Side-chain swaps in a minibinder against streptothricin hydrolase

The binder covered a surface made mostly of loops on streptothricin hydrolase from Alphaproteobacteria. Methionines, a phenylalanine and a proline formed a nonpolar patch there, bordered by polar groups that included two arginines and a glutamate. The binder was a 67-residue miniprotein with three helices.

Target sequence: MTRSALLLIDIQNDYFPSIENSRMPLPDMDEAAARAARLLSTARSNGTTVIHVKHVMTSDAAPFFRPGTPGADLHDSVKPSISETVIEKTRPNSFVGTDLEDCLRREQIERVIMCGAMSQMCVDATVRAAVDLGFAVMVAHDACAAANVEHNGVSVPSHMVHASIMAPLAASYANVLLASECLAEAQN

Starting binder sequence: PTDGEFDTMLAFAHQMVVIAGPPDTPENRERLRELAPWLEDIARHTTGHRRRRARRILRRARAVLAQ

All structures and binding effects described here are model predictions, and experiments might show otherwise. Each design was built on and compared with the template, meaning the best design up to that point. The starting binder was the first template.

Design 1. Swapping R to K at position 60, in helix 3, is expected to make little difference to binding. Lysine kept the salt bridge that arginine had made with target E150, and binder H14 gained a hydrogen bond to the same glutamate. Either positive side chain apparently served here. The template was unchanged.

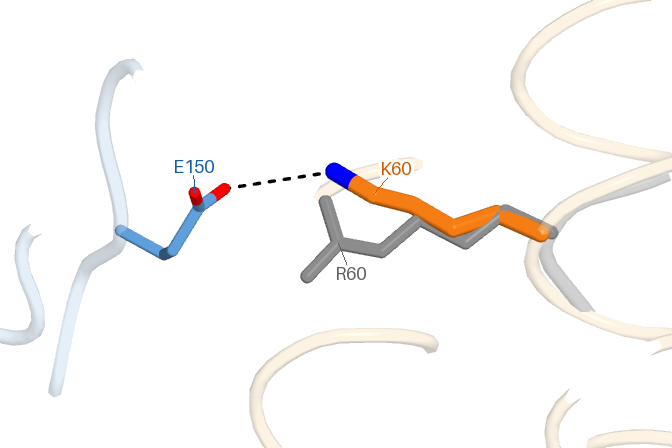
R to K at position 60 beside target E150, with the old side chain gray, the new one orange and the target blue. In every panel, a dashed line is a polar contact in that particular model; the description keeps to bonds found in a majority of the models.

Design 2. V to E at position 18, in helix 1, is expected to hurt binding greatly. Valine had rested against target V149 and E150. Glutamate lost the V149 contact and brought its negative charge close to E150, while binder Q15 lost its contact with target A147 and its hydrogen bond to the N148 backbone. Repulsion probably loosened this part of the interface, and the swap was dropped.

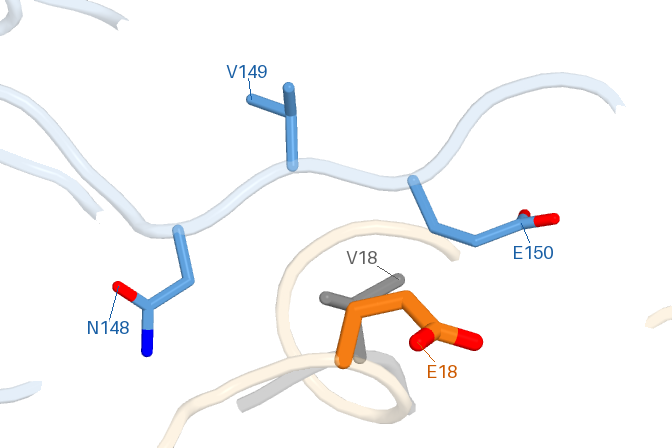
V to E at position 18, with target N148, V149 and E150.

Design 3. In helix 2, E to D at position 34 is expected to help. Aspartate, shorter by one methylene group, kept the salt bridge with target R23. Binder M16 shifted from target M24 to R23, and binder W38 gained contact with target M57. The shorter acid may have let its neighbors settle more favorably while preserving the charge pair. This design became the template.

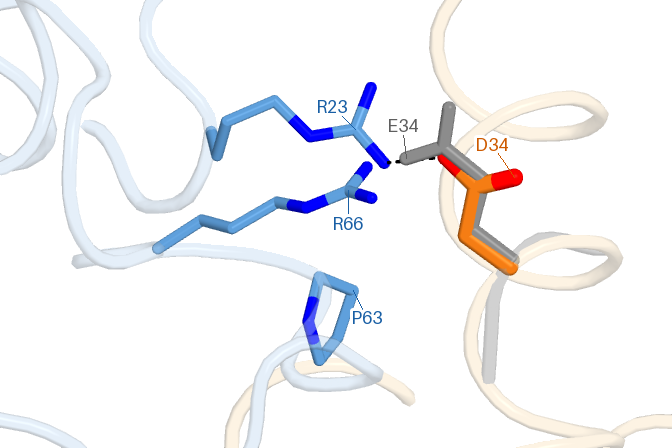
E to D at position 34, with target R23, P63 and R66.

Design 4. G to R at position 4, early in helix 1, is expected to hurt badly. The glycine backbone had formed a hydrogen bond with target R91. The new arginine lay against R91 without that bond, putting two positive charges close together, which was the likely source of the penalty. Glycine stayed in the template.

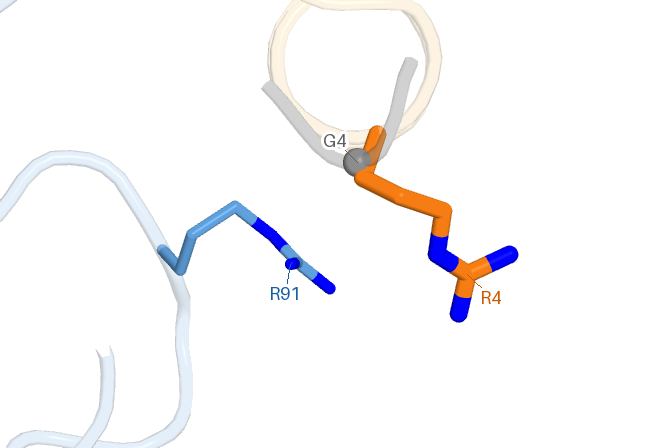
G to R at position 4, with target R91.

Design 5. Helix 1 received F to S at position 12, a swap expected to hurt binding severely. The phenylalanine ring had nestled among target M24, H55, M57, F64, M118 and M121. With serine, the binder could not be placed reliably on the target, so its new contacts were unknown. A small polar side chain presumably could not fill this largely nonpolar pocket. The swap was set aside.

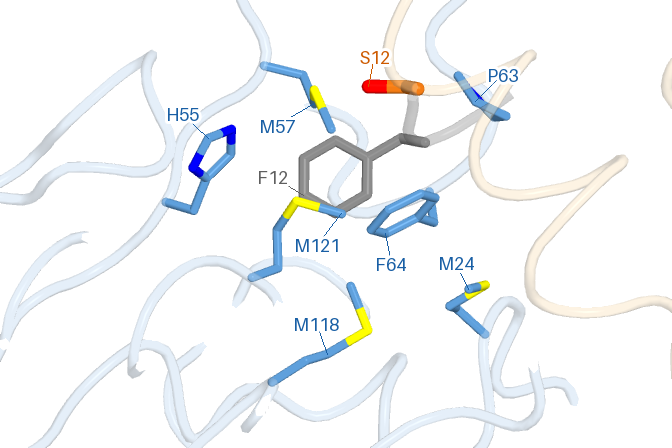
F to S at position 12, with target M24, H55, M57, P63, F64, M118 and M121.

Design 6. A charge reversal in helix 2, R to E at position 31, is expected to hurt greatly. Arginine had made hydrogen bonds to the backbone of target S22 and R23. Glutamate lost these and formed a salt bridge with R23, while binder M16 lost contact with that residue. A carboxylate cannot donate hydrogen bonds to backbone carbonyls, and the new charge pair seemed a poor substitute. Arginine was retained.

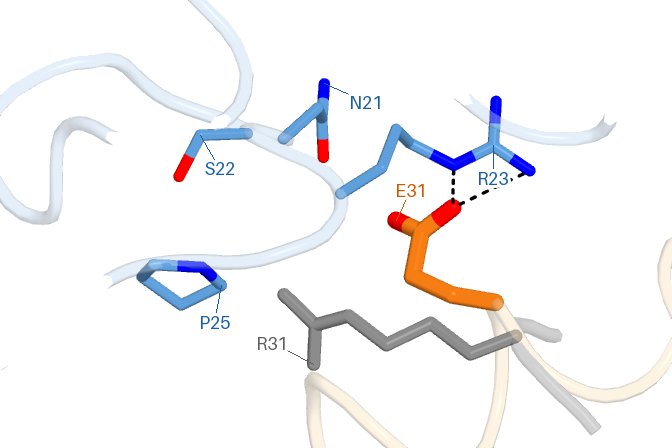
R to E at position 31, with target N21, S22, R23 and P25.

Design 7. V to F at position 17, in helix 1, is expected to help binding. Neither residue touched the target consistently. Elsewhere, binder H14 moved its hydrogen bond from the backbone of target E150 to the side chain, and target M24 gained contact with binder M16 while losing it with F12. These shifts did not clearly explain the benefit. The design became the template, carrying F17 and D34.

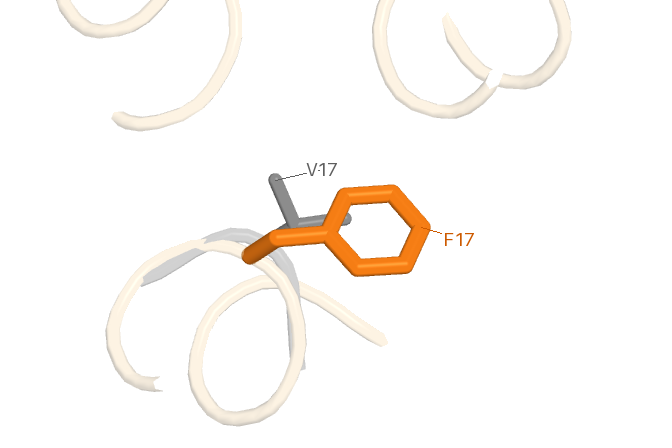
V to F at position 17, with no target residue near enough to be drawn.

Design 8. Two swaps, P to E at position 23 in a binder loop and P to V at position 37 in helix 2, are together expected to help. P37 had only grazed target A61, and neither new residue made a lasting target contact, although binder W38 gained a hydrogen bond to target S59. Removing a helical proline can steady a backbone, but the benefit could not be assigned to either swap alone. Both joined the template.

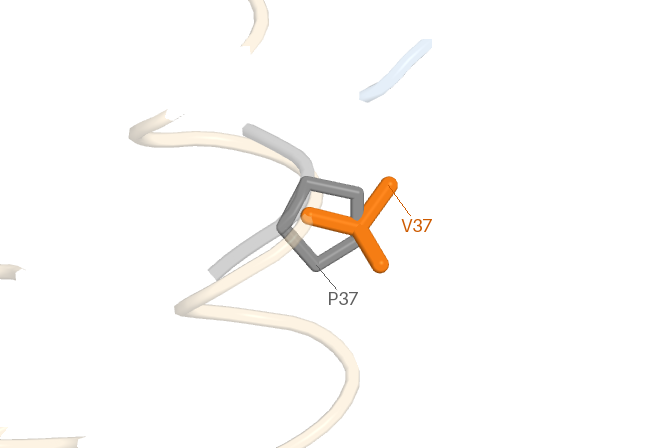
P to V at position 37, with no target residue close enough to be shown.

Design 9. Changing W to L at position 38, in helix 2, is expected to hurt binding a great deal. Tryptophan had spread across target M57, A61, A62, P63 and F64 and bonded to S59, whereas leucine reached only P63. Binder R31 also lost some of its hold on target R23 and P25. Nonpolar character alone seemed insufficient without the breadth of the indole ring. The template kept tryptophan.

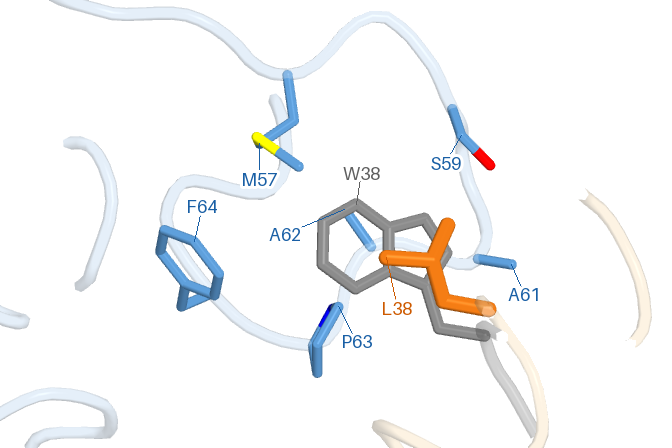
W to L at position 38, with target M57, S59, A61, A62, P63 and F64.

Design 10. M to I at position 16, in helix 1, is expected to hurt. Methionine had spanned two target loops, touching R23 and M24 on one and P63 and F64 on the other. Isoleucine held only the second pair, and binder I19 lost contact with target P25. The shorter, branched side chain probably lacked the reach to bridge both loops, and it was not carried forward.

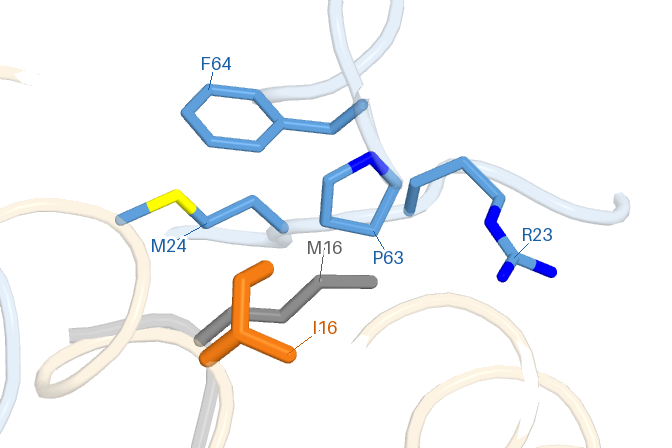
M to I at position 16, with target R23, M24, P63 and F64.

Design 11. In helix 1, T to W at position 8 is expected to hurt binding. Both residues lay against target R91 and P92, but only threonine formed a hydrogen bond with R91. Binder G4 also lost its bond to R91, and binder E5 parted from target T90. The bulky ring may have pushed the start of the helix away from this loop. The template stood.

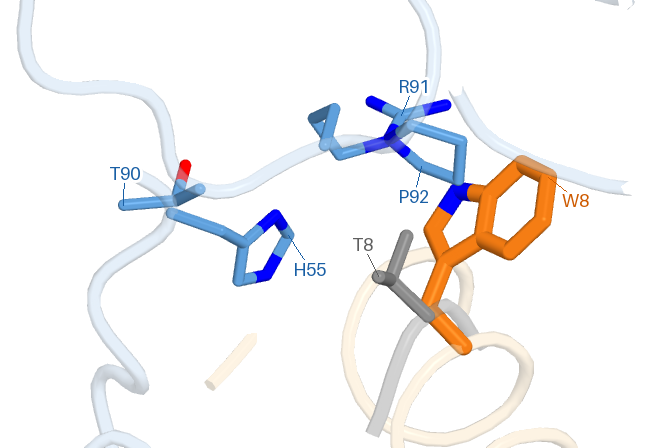
T to W at position 8, with target H55, T90, R91 and P92.

Design 12. E to T at position 5, in helix 1, is expected to leave binding about the same. Threonine kept the hydrogen bond to target T90, though it no longer fitted closely against that residue, and binder D41 gained a hydrogen bond to target S59. A neutral polar group appeared to suffice here. With no clear advantage from the swap, glutamate remained.

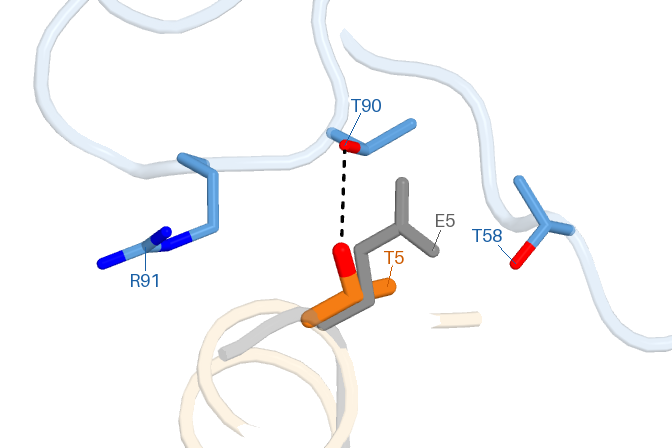
E to T at position 5, with target T58, T90 and R91.

Design 13. Swapping G to E at position 4 is expected neither to help nor to hurt appreciably. Glutamate preserved the backbone hydrogen bond to target R91 and also leaned against that arginine. Set beside design 4, this suggested that the position had room for a side chain and that positive charge had been the main problem. The template did not change.

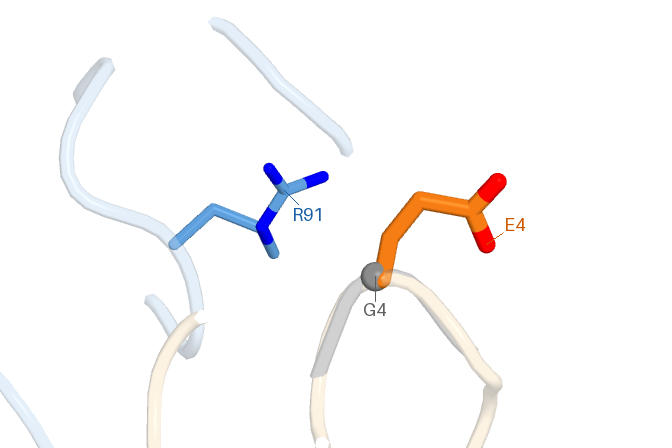
G to E at position 4, with target R91.

Design 14. T to E at position 8 is expected to hurt severely. Glutamate touched target H55 as well as R91 and P92, but it lost the hydrogen bond to R91 and formed no salt bridge in return. Both replacements at this position lacked that bond, and partly burying an unpaired charge may have added to the cost here. Threonine was kept.

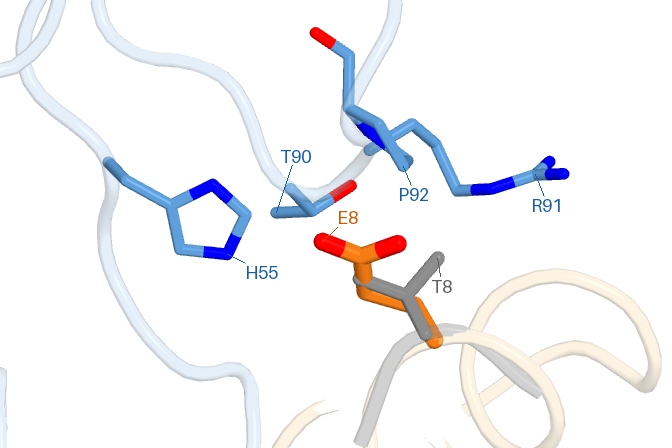
T to E at position 8, with target H55, T90, R91 and P92.

Design 15. The pairing of P to Y at position 1, at the binder's N terminus, with W to Y at position 38 is expected to hurt greatly. Y1 pressed against target T58 and hydrogen-bonded to it, where proline had only brushed it. Y38 retained target M57, A62 and P63 but lost A61, F64 and the bond to S59, and binder R31 came away from target R23. Design 9 made the loss of tryptophan a plausible cause, although these swaps were not tested separately. Neither was adopted.

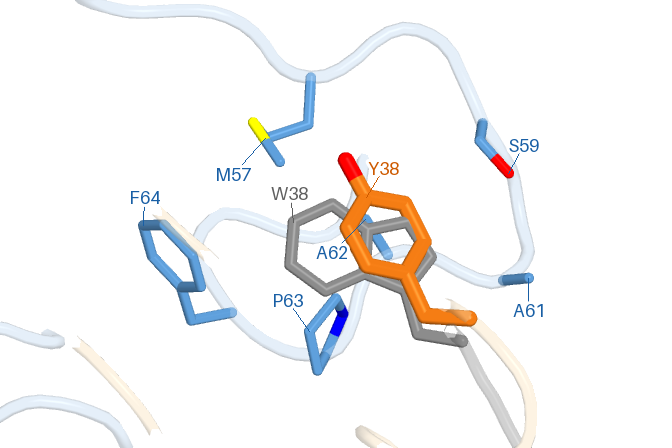
W to Y at position 38, with target M57, S59, A61, A62, P63 and F64.

Design 16. R to F at position 31, in helix 2, is expected to hurt binding. The ring stayed against target R23 but gave up the P25 contact and the hydrogen bonds to the S22 and R23 backbone. Binder M16 and I19 also lost contacts with that loop. As in design 6, arginine's hydrogen bonds seemed hard to replace, and the swap was discarded.

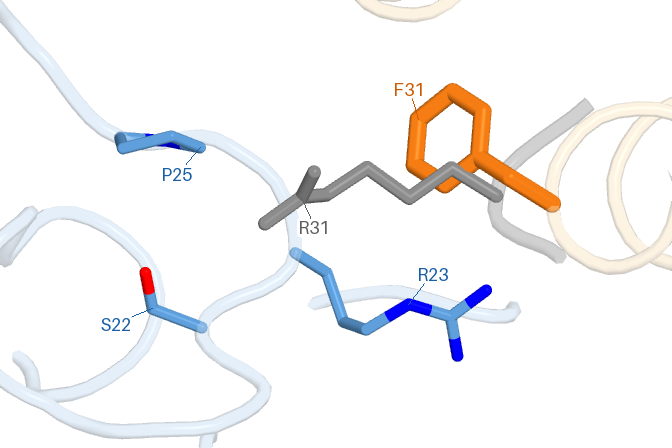
R to F at position 31, with target S22, R23 and P25.

The best design overall was design 8, which is expected to bind far better than the start. It carried V to F at position 17, P to E at position 23, E to D at position 34 and P to V at position 37.

Final binder sequence: PTDGEFDTMLAFAHQMFVIAGPEDTPENRERLRDLAVWLEDIARHTTGHRRRRARRILRRARAVLAQ

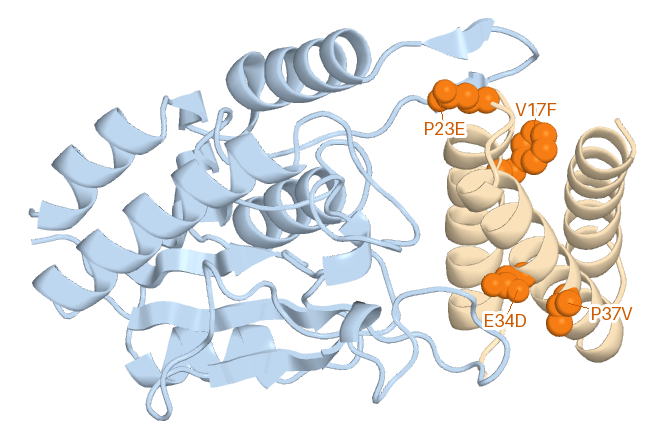
The final complex, with the target pale blue, the binder pale orange and the side chains that differ from the start as orange spheres.

Against this target, the predictions favored a nonpolar center on the binder: phenylalanine at 12 for the methionine-rich pocket, flexible methionine at 16 to bridge two loops, and tryptophan at 38 to cover the target loop from M57 to F64. Around it, they favored threonine at 8 bonded to target R91, arginine at 31 bonded to the backbone of target S22 and R23, valine at 18 against target V149, and aspartate at 34 paired with target R23. Away from direct contact, they preferred binder F17 and the combination of E23 and V37.

The binder tolerated glutamate at 4, threonine at 5 and lysine at 60. The predictions disfavored like charges beside target R91 or E150, smaller or shorter side chains in the nonpolar center, and swaps that removed the hydrogen bonds at binder positions 8 and 31, even when the new residue offered a charge complementary to the target.